Scientist: A cysteine near the end of the target has several side chains of this minibinder gathered around it. The target is a type II toxin-antitoxin system toxin of the RelE/ParE family, and the binder has 71 residues.

Target: MSTNIVYTEAFENMTDDQINYLSLWSEEDVVVERIENLVEKFESNITDNPEMYPPCHELTTLGVYNIRQFSFGGFKLLYEYHEHIDTAAALALVRDRQDLQSMLVDYCLIHK

Starting binder: NPIVRLLKERFFELAERASPEDARRFRRRFNTLLREYEASGDLEAFKEAVGILFMELLKAASAHSLEQAAQ

Here is the predicted structure of the unmutated complex.
């Protein structure tokens, strides 16, 4: 059976935030396509090998373990694999040059 | 400090997405960070620590949601 993939509310909200931010400088269609390509590539690869992508080094250094990072198209998708239910949960979508801690605080202040 | 108060309100609201036991643990961990801020006055250190704690909260809330779906 293929690995299940779930997208958390936080991931979906962050995706919307990235689209809104980047649409200030690019056509929205282009931004959406970049993210759709990332998600498609993630799903294609993770289904057969949910642990193929490395642990997120930045989070590991900060003491947050077991979060893996898929980098594609200028973004990082952060996910956790739950082996006992063969499920990958996408937790966050971050731009490569975005400061993760600052982004997480901003998310907390903005979203319910 | 209005930023700190707002962060507390939002974090505690988001903690409700985790299990009741985890929510209590996250609220205690947040209050520990708050006491450290009150002692140091270092807002930026507080915000950085909250960011890390929030990432852990997202992990716990996701895990809780998956457990409920499996039942």

How do they fit together?

Colleague: All the structures and binding outcomes here come from computation, and none is measured. That cysteine is the target's C108. The binder's first helix covers it and the neighboring V105 and L109. The third helix runs across a broader, mostly hydrophobic target surface that includes I67, L91 and L104. Each mutant is compared with its parent, the best design so far.

Scientist: What happens with L7P and F54Y together?

Colleague: The mutant underperforms badly in silico. In the parent, L7 rests against target V105, C108 and L109, and F54 against L104 and Y107. Afterward, no reliable binding arrangement emerges. Proline may disrupt the first helix, or tyrosine may bury an unpaired hydroxyl, but the effects can't be separated.

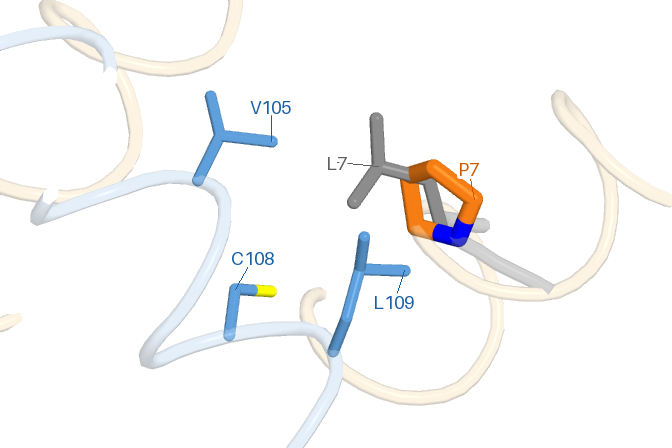
L7P overlaid on the parent's pose, with the old side chain gray, the new one orange, and target V105, C108 and L109 blue. In every panel, a dashed line is a polar contact in that particular model; the text goes by what most predictions agree on, which may be fewer bonds.

Scientist: And L6W, in the first helix?

Colleague: That is expected to reduce affinity greatly. Leucine lies against target L109, whereas the tryptophan mutant can't be placed with confidence. Both side chains are hydrophobic, so the large, rigid ring is probably the wrong shape here.

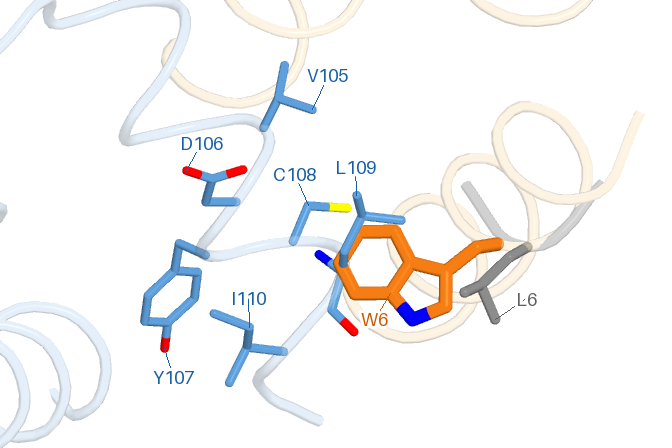
L6W overlaid on the parent's pose, beside target V105 through I110.

Scientist: What about M55F with K59T, in the third helix?

Colleague: Together they underperform by a wide margin in silico. M55 nestles among target L59, I67, L91 and L104, and phenylalanine keeps those neighbors while adding L78. K59 touches target I67, hydrogen bonds to the Y65 backbone and forms a salt bridge with E80, but threonine only meets L91. Some first-helix contacts go too. The lost polar bonds may matter, as may crowding by the ring.

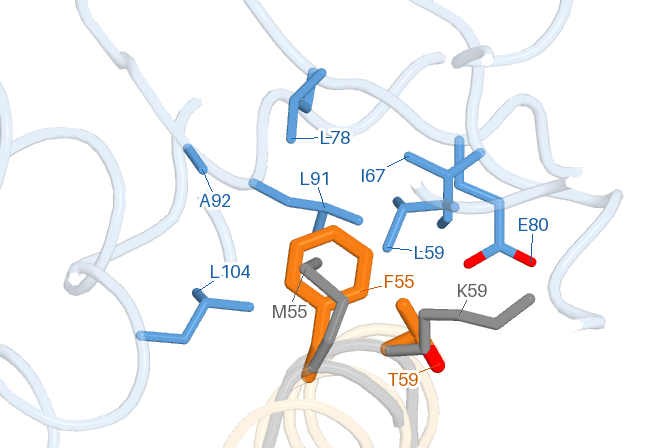
M55F and K59T among target L59, I67, L78, E80, L91 and L104.

Scientist: How does G51W with L66Q fare?

Colleague: It is expected to reduce affinity sharply. G51 just grazes target Q101, L104 and V105, while L66 lies against V6, H82, I85 and T87. The mutant has no dependable pose. Glycine may allow a close approach that tryptophan blocks, and glutamine may suit the largely nonpolar patch poorly. Either could be responsible.

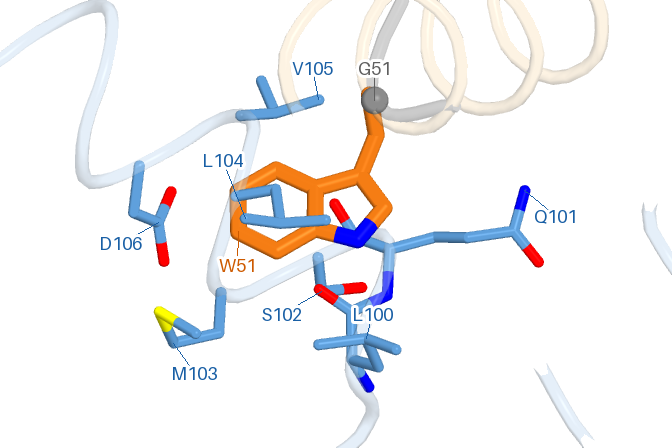
G51W overlaid on the parent's pose, near target Q101, L104 and V105.

Scientist: And E48R with S62T?

Colleague: This mutant outperforms the start in silico and becomes the parent, carrying both swaps. Position 48 keeps its backbone hydrogen bond to target Q101. Serine 62 only skims target T8, A89 and L91, whereas threonine, with its extra methyl, settles against L91. Elsewhere, some contacts form, such as binder F54 with target C108, and others lapse, such as binder L66 with target V6. Better filling at 62 is plausible, though the pair doesn't isolate it.

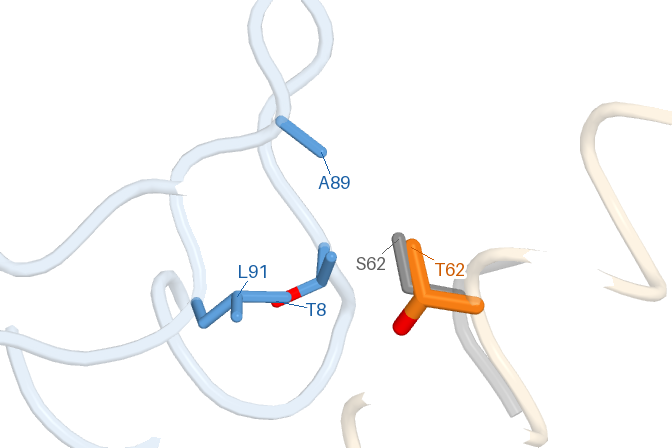
S62T beside target T8, A89 and L91.

Scientist: What does L58P do?

Colleague: It underperforms severely in silico. L58 sits against target A10 and L91, and with proline no convincing complex forms. Proline lacks the backbone hydrogen that a helix needs, so it probably distorts the third helix as well as removing that packing.

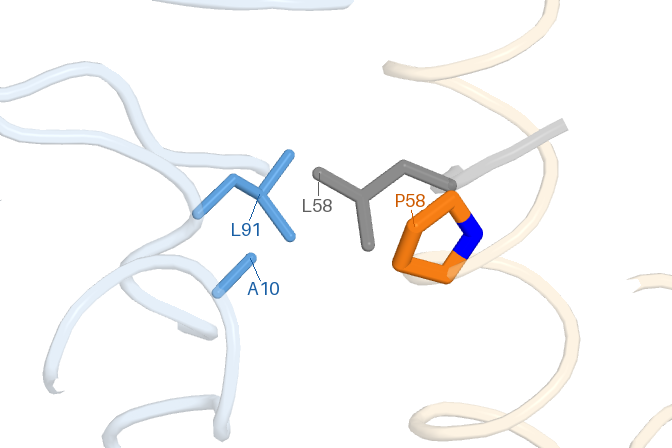
L58P near target A10 and L91.

Scientist: How about K59R?

Colleague: Predicted affinity is about the same, so lysine stays. Arginine loses a contact with target V64 but preserves the I67 packing, the Y65 backbone bond and the E80 salt bridge. Either long, positive side chain seems able to reach these partners.

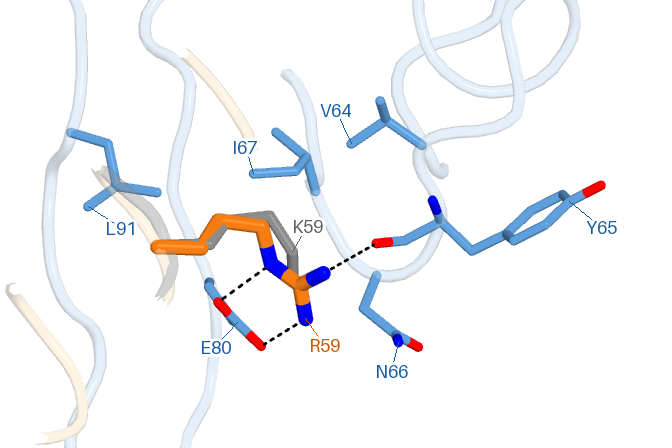
K59R with target V64, Y65, I67 and E80.

Scientist: What about R10D, in the first helix?

Colleague: The swap is expected to reduce affinity substantially. Aspartate touches target C108 and K112 just as arginine does, although binder E56 loses target V64. The local contacts don't explain the drop. One possibility is that a negative charge sits poorly near the exposed backbone carbonyls where the target's helix ends.

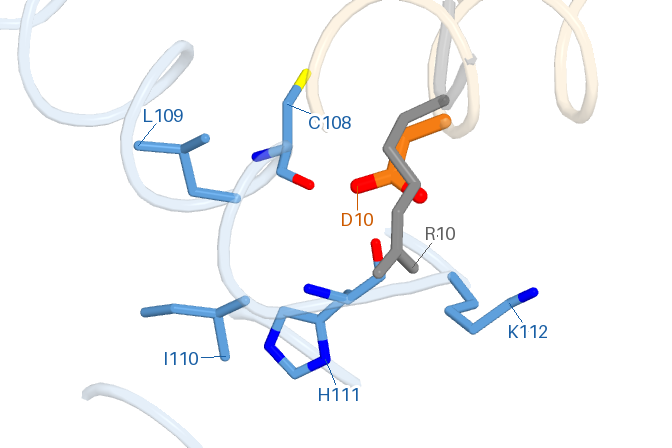
R10D beside target C108 through K112.

Scientist: And L58V?

Colleague: In silico, it greatly underperforms the parent. Leucine reaches target A10 and L91, but valine scarcely brushes L91. It is shorter and branches next to the backbone, so hydrophobic character without reach appears insufficient.

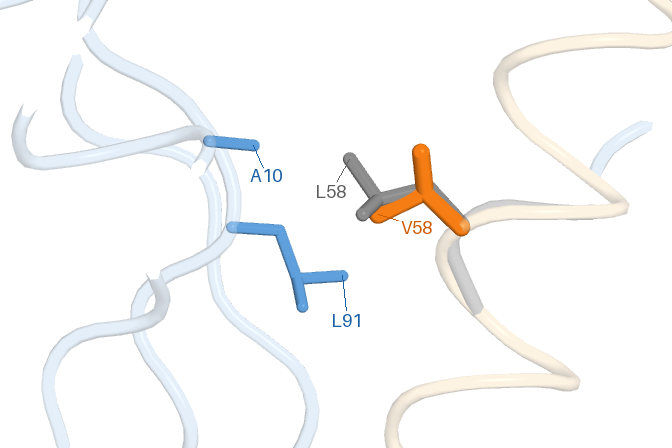
L58V with target A10 and L91.

Scientist: What comes of I52V?

Colleague: It performs on a par with the parent in silico and isn't kept. Both side chains contact target L62 and Q101, which suggests that isoleucine's extra carbon adds little.

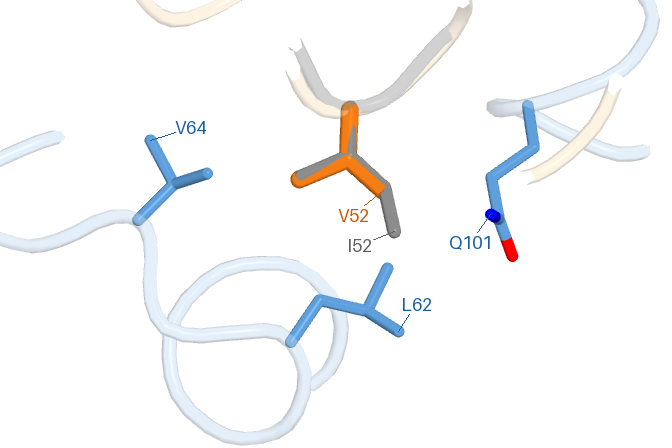
I52V near target L62, V64 and Q101.

Scientist: And R48A?

Colleague: Expected affinity hardly changes, and arginine remains. The hydrogen bond to target Q101 uses the binder's backbone, so alanine makes it too, and binder L66 regains target V64's distant counterpart at the chain's start, V6. The arginine side chain looks dispensable here. That points to T62 for the earlier gain, although removing glutamate 48 might also have helped.

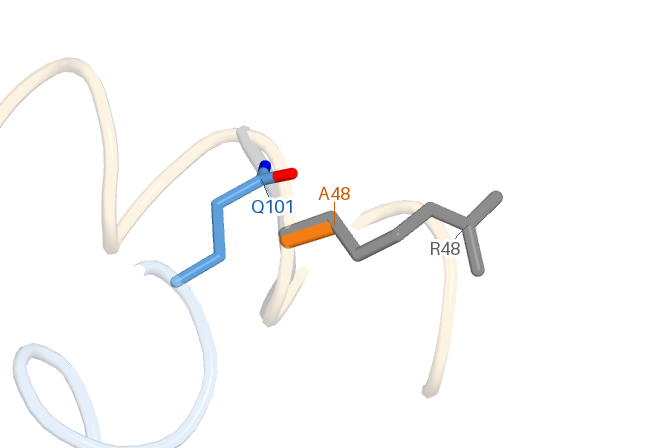
R48A beside target Q101.

Scientist: How does L58M compare?

Colleague: It roughly ties in silico, leaving leucine in place. Methionine trades firm packing on target A10 and L91 for light touches on those two, M14 and L104, while binder L66 picks up target V6. Its length and flexibility may let it fill space that valine cannot.

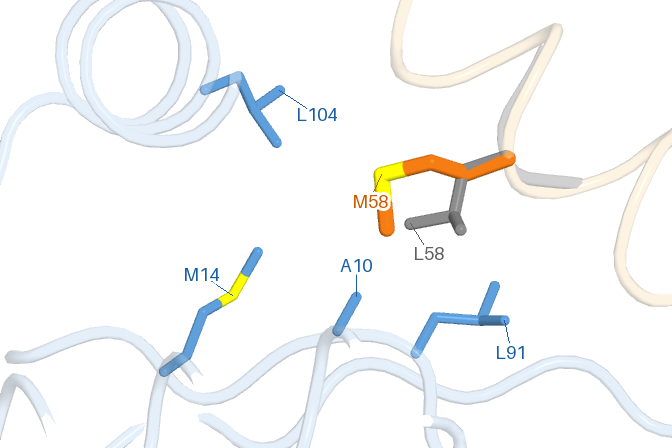
L58M among target A10, M14, L91 and L104.

Scientist: What about K59T alone?

Colleague: That is expected to reduce affinity. Threonine only grazes target N66, I67, E80 and L91, without the salt bridge or the Y65 backbone bond. Since arginine is tolerated, length and positive charge appear to matter. The drop is larger when M55F is included, hinting that phenylalanine has its own cost, though the parents differ.

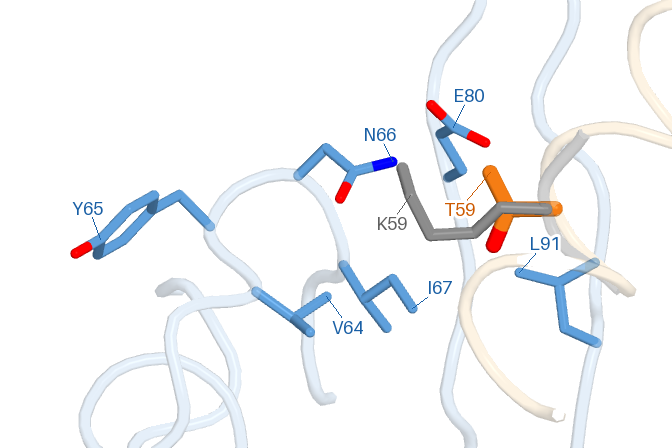
K59T near target Y65, N66, I67, E80 and L91.

Scientist: And R10V?

Colleague: Valine underperforms in silico, though less severely than aspartate. It still meets target C108 and K112, so the contacts again offer no explanation. The order of positive, then neutral, then negative suggests a charge preference, but arginine also favors a helix more than either replacement.

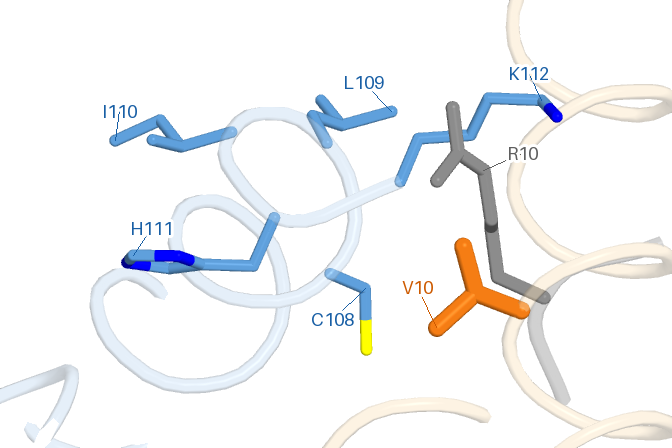
R10V beside target C108 through K112.

Scientist: What happens with I52Y and L66N?

Colleague: The pair is expected to reduce affinity drastically. The parent's I52 touches target L62 and Q101, and its L66 touches H82, I85 and T87, but the mutant finds no well-defined placement. Tyrosine may be too bulky, or asparagine too short and polar. Both mutants with a polar residue at 66 fare poorly, yet each carries another swap.

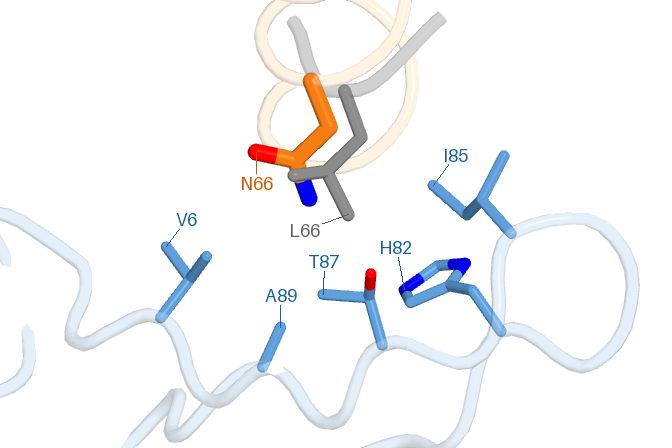
L66N overlaid on the parent's pose, near target V6, H82, I85 and T87.

Scientist: How about A61V?

Colleague: It is expected to enhance affinity, and V61 joins the parent. Neither alanine nor valine makes lasting contact with the target. Binder K59 gains packing against target E80, while binder I3 and L58 lose target L109 and L91, respectively. Valine might adjust how the third helix sits, but the contacts give no clear reason.

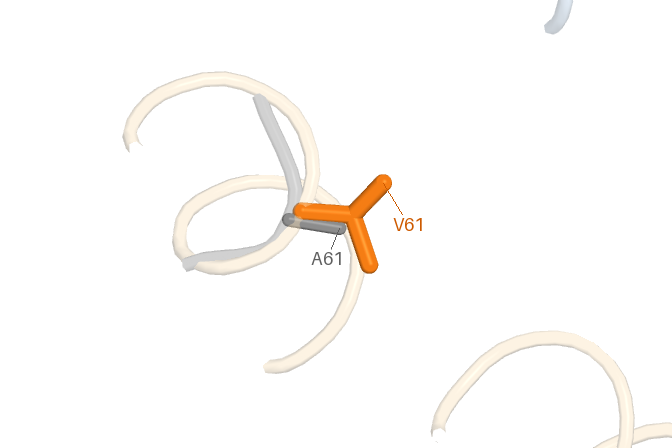
A61V, with no target residue close enough to be drawn.

Scientist: What does I52V do in this parent?

Colleague: It again comes out about level in silico, so isoleucine stays. Contacts with target L62 and Q101 persist, though binder K59 loses its added packing on E80. The smaller side chain is thus tolerated in both backgrounds.

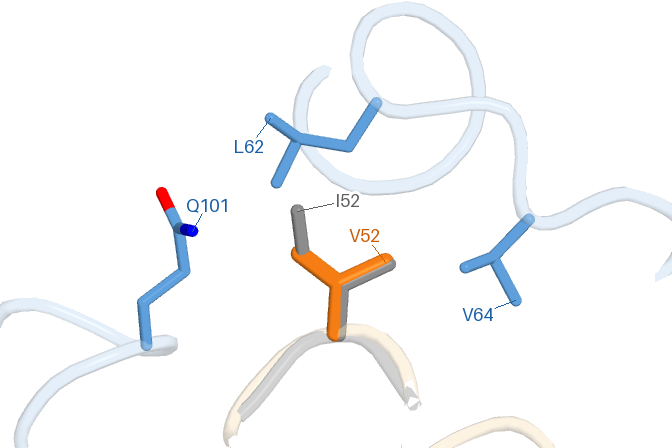
I52V with target L62, V64 and Q101.

Scientist: And F54I?

Colleague: Isoleucine outperforms phenylalanine in silico and is carried forward. It keeps target L104 and C108 and exchanges Y107 for V105. Binder R10 gains a hydrogen bond to the target's L109 backbone, while binder K47 leaves V105. A compact aliphatic side chain may seat this target helix better than a flat ring does.

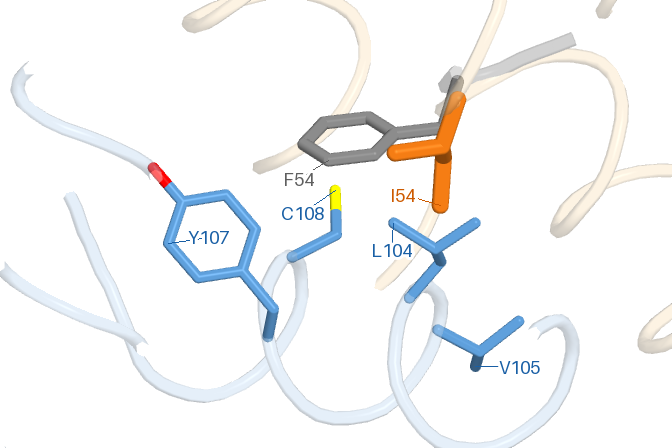
F54I against target L104, V105, Y107 and C108.

Scientist: What about R10I with E56N?

Colleague: That mutant underperforms heavily in silico, and neither swap is kept. Isoleucine retains target C108 and L109 and adds K112, but cannot make arginine's hydrogen bond to the L109 backbone. Position 56 touches target V64 either way. Binder L7 and K59 also lose packing on C108 and E80, respectively. A cost for losing arginine fits the other swaps at 10, but E56N may contribute.

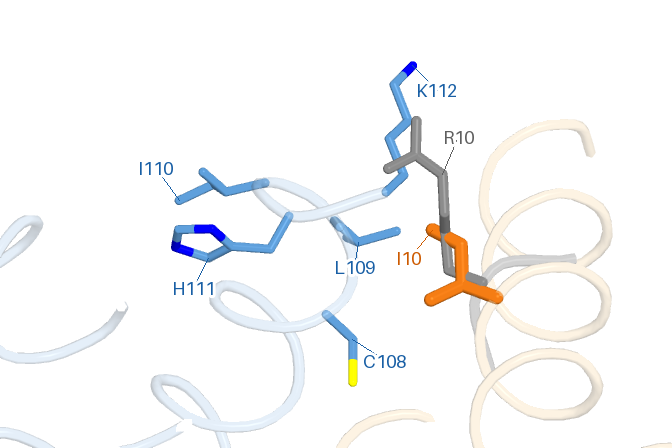
R10I beside target C108 through K112.

Scientist: Which design is best overall?

Colleague: The one carrying E48R, F54I, A61V and S62T. It far outperforms the start in silico, and its interface is predicted with confidence. In that model, T62 rests on target T8 and L91, and R48 forms a salt bridge with target D99.

Final binder: NPIVRLLKERFFELAERASPEDARRFRRRFNTLLREYEASGDLEAFKRAVGILIMELLKAVTAHSLEQAAQ

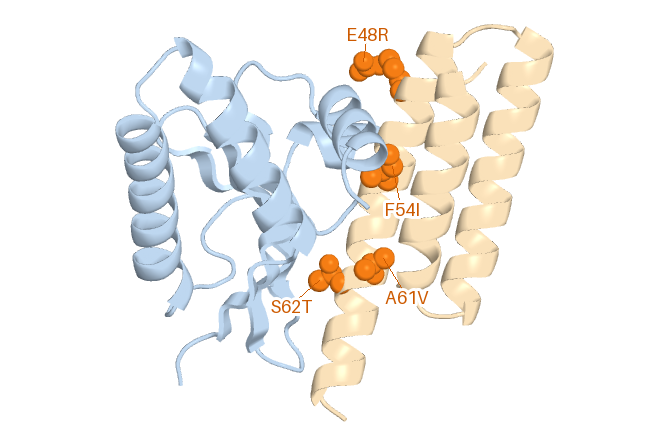
The final complex, with the target pale blue, the binder pale orange, and side chains that differ from the start as orange spheres.

Scientist: So what does this target want from a binder?

Colleague: The predictions favor closely fitted hydrophobic side chains, flanked by long positive ones. On the first helix, that means leucines at 6 and 7 over the target's last helix, and arginine at 10 near its end. On the third, they favor isoleucine over phenylalanine at 54, leucine or methionine at 58, and isoleucine or valine at 52. Lysine or arginine at 59 reaches target E80 and the Y65 backbone, and valine at 61 seems to help indirectly. Support for G51, M55, T62 and L66 comes from paired swaps and is less certain, while 48 accepts arginine or alanine.

The predictions disfavor proline in the contact helices, tryptophan at 6, and short side chains at 10, 58 or 59. With less certainty, they also weigh against new aromatic rings at 51, 52 or 55 and polar residues at 66.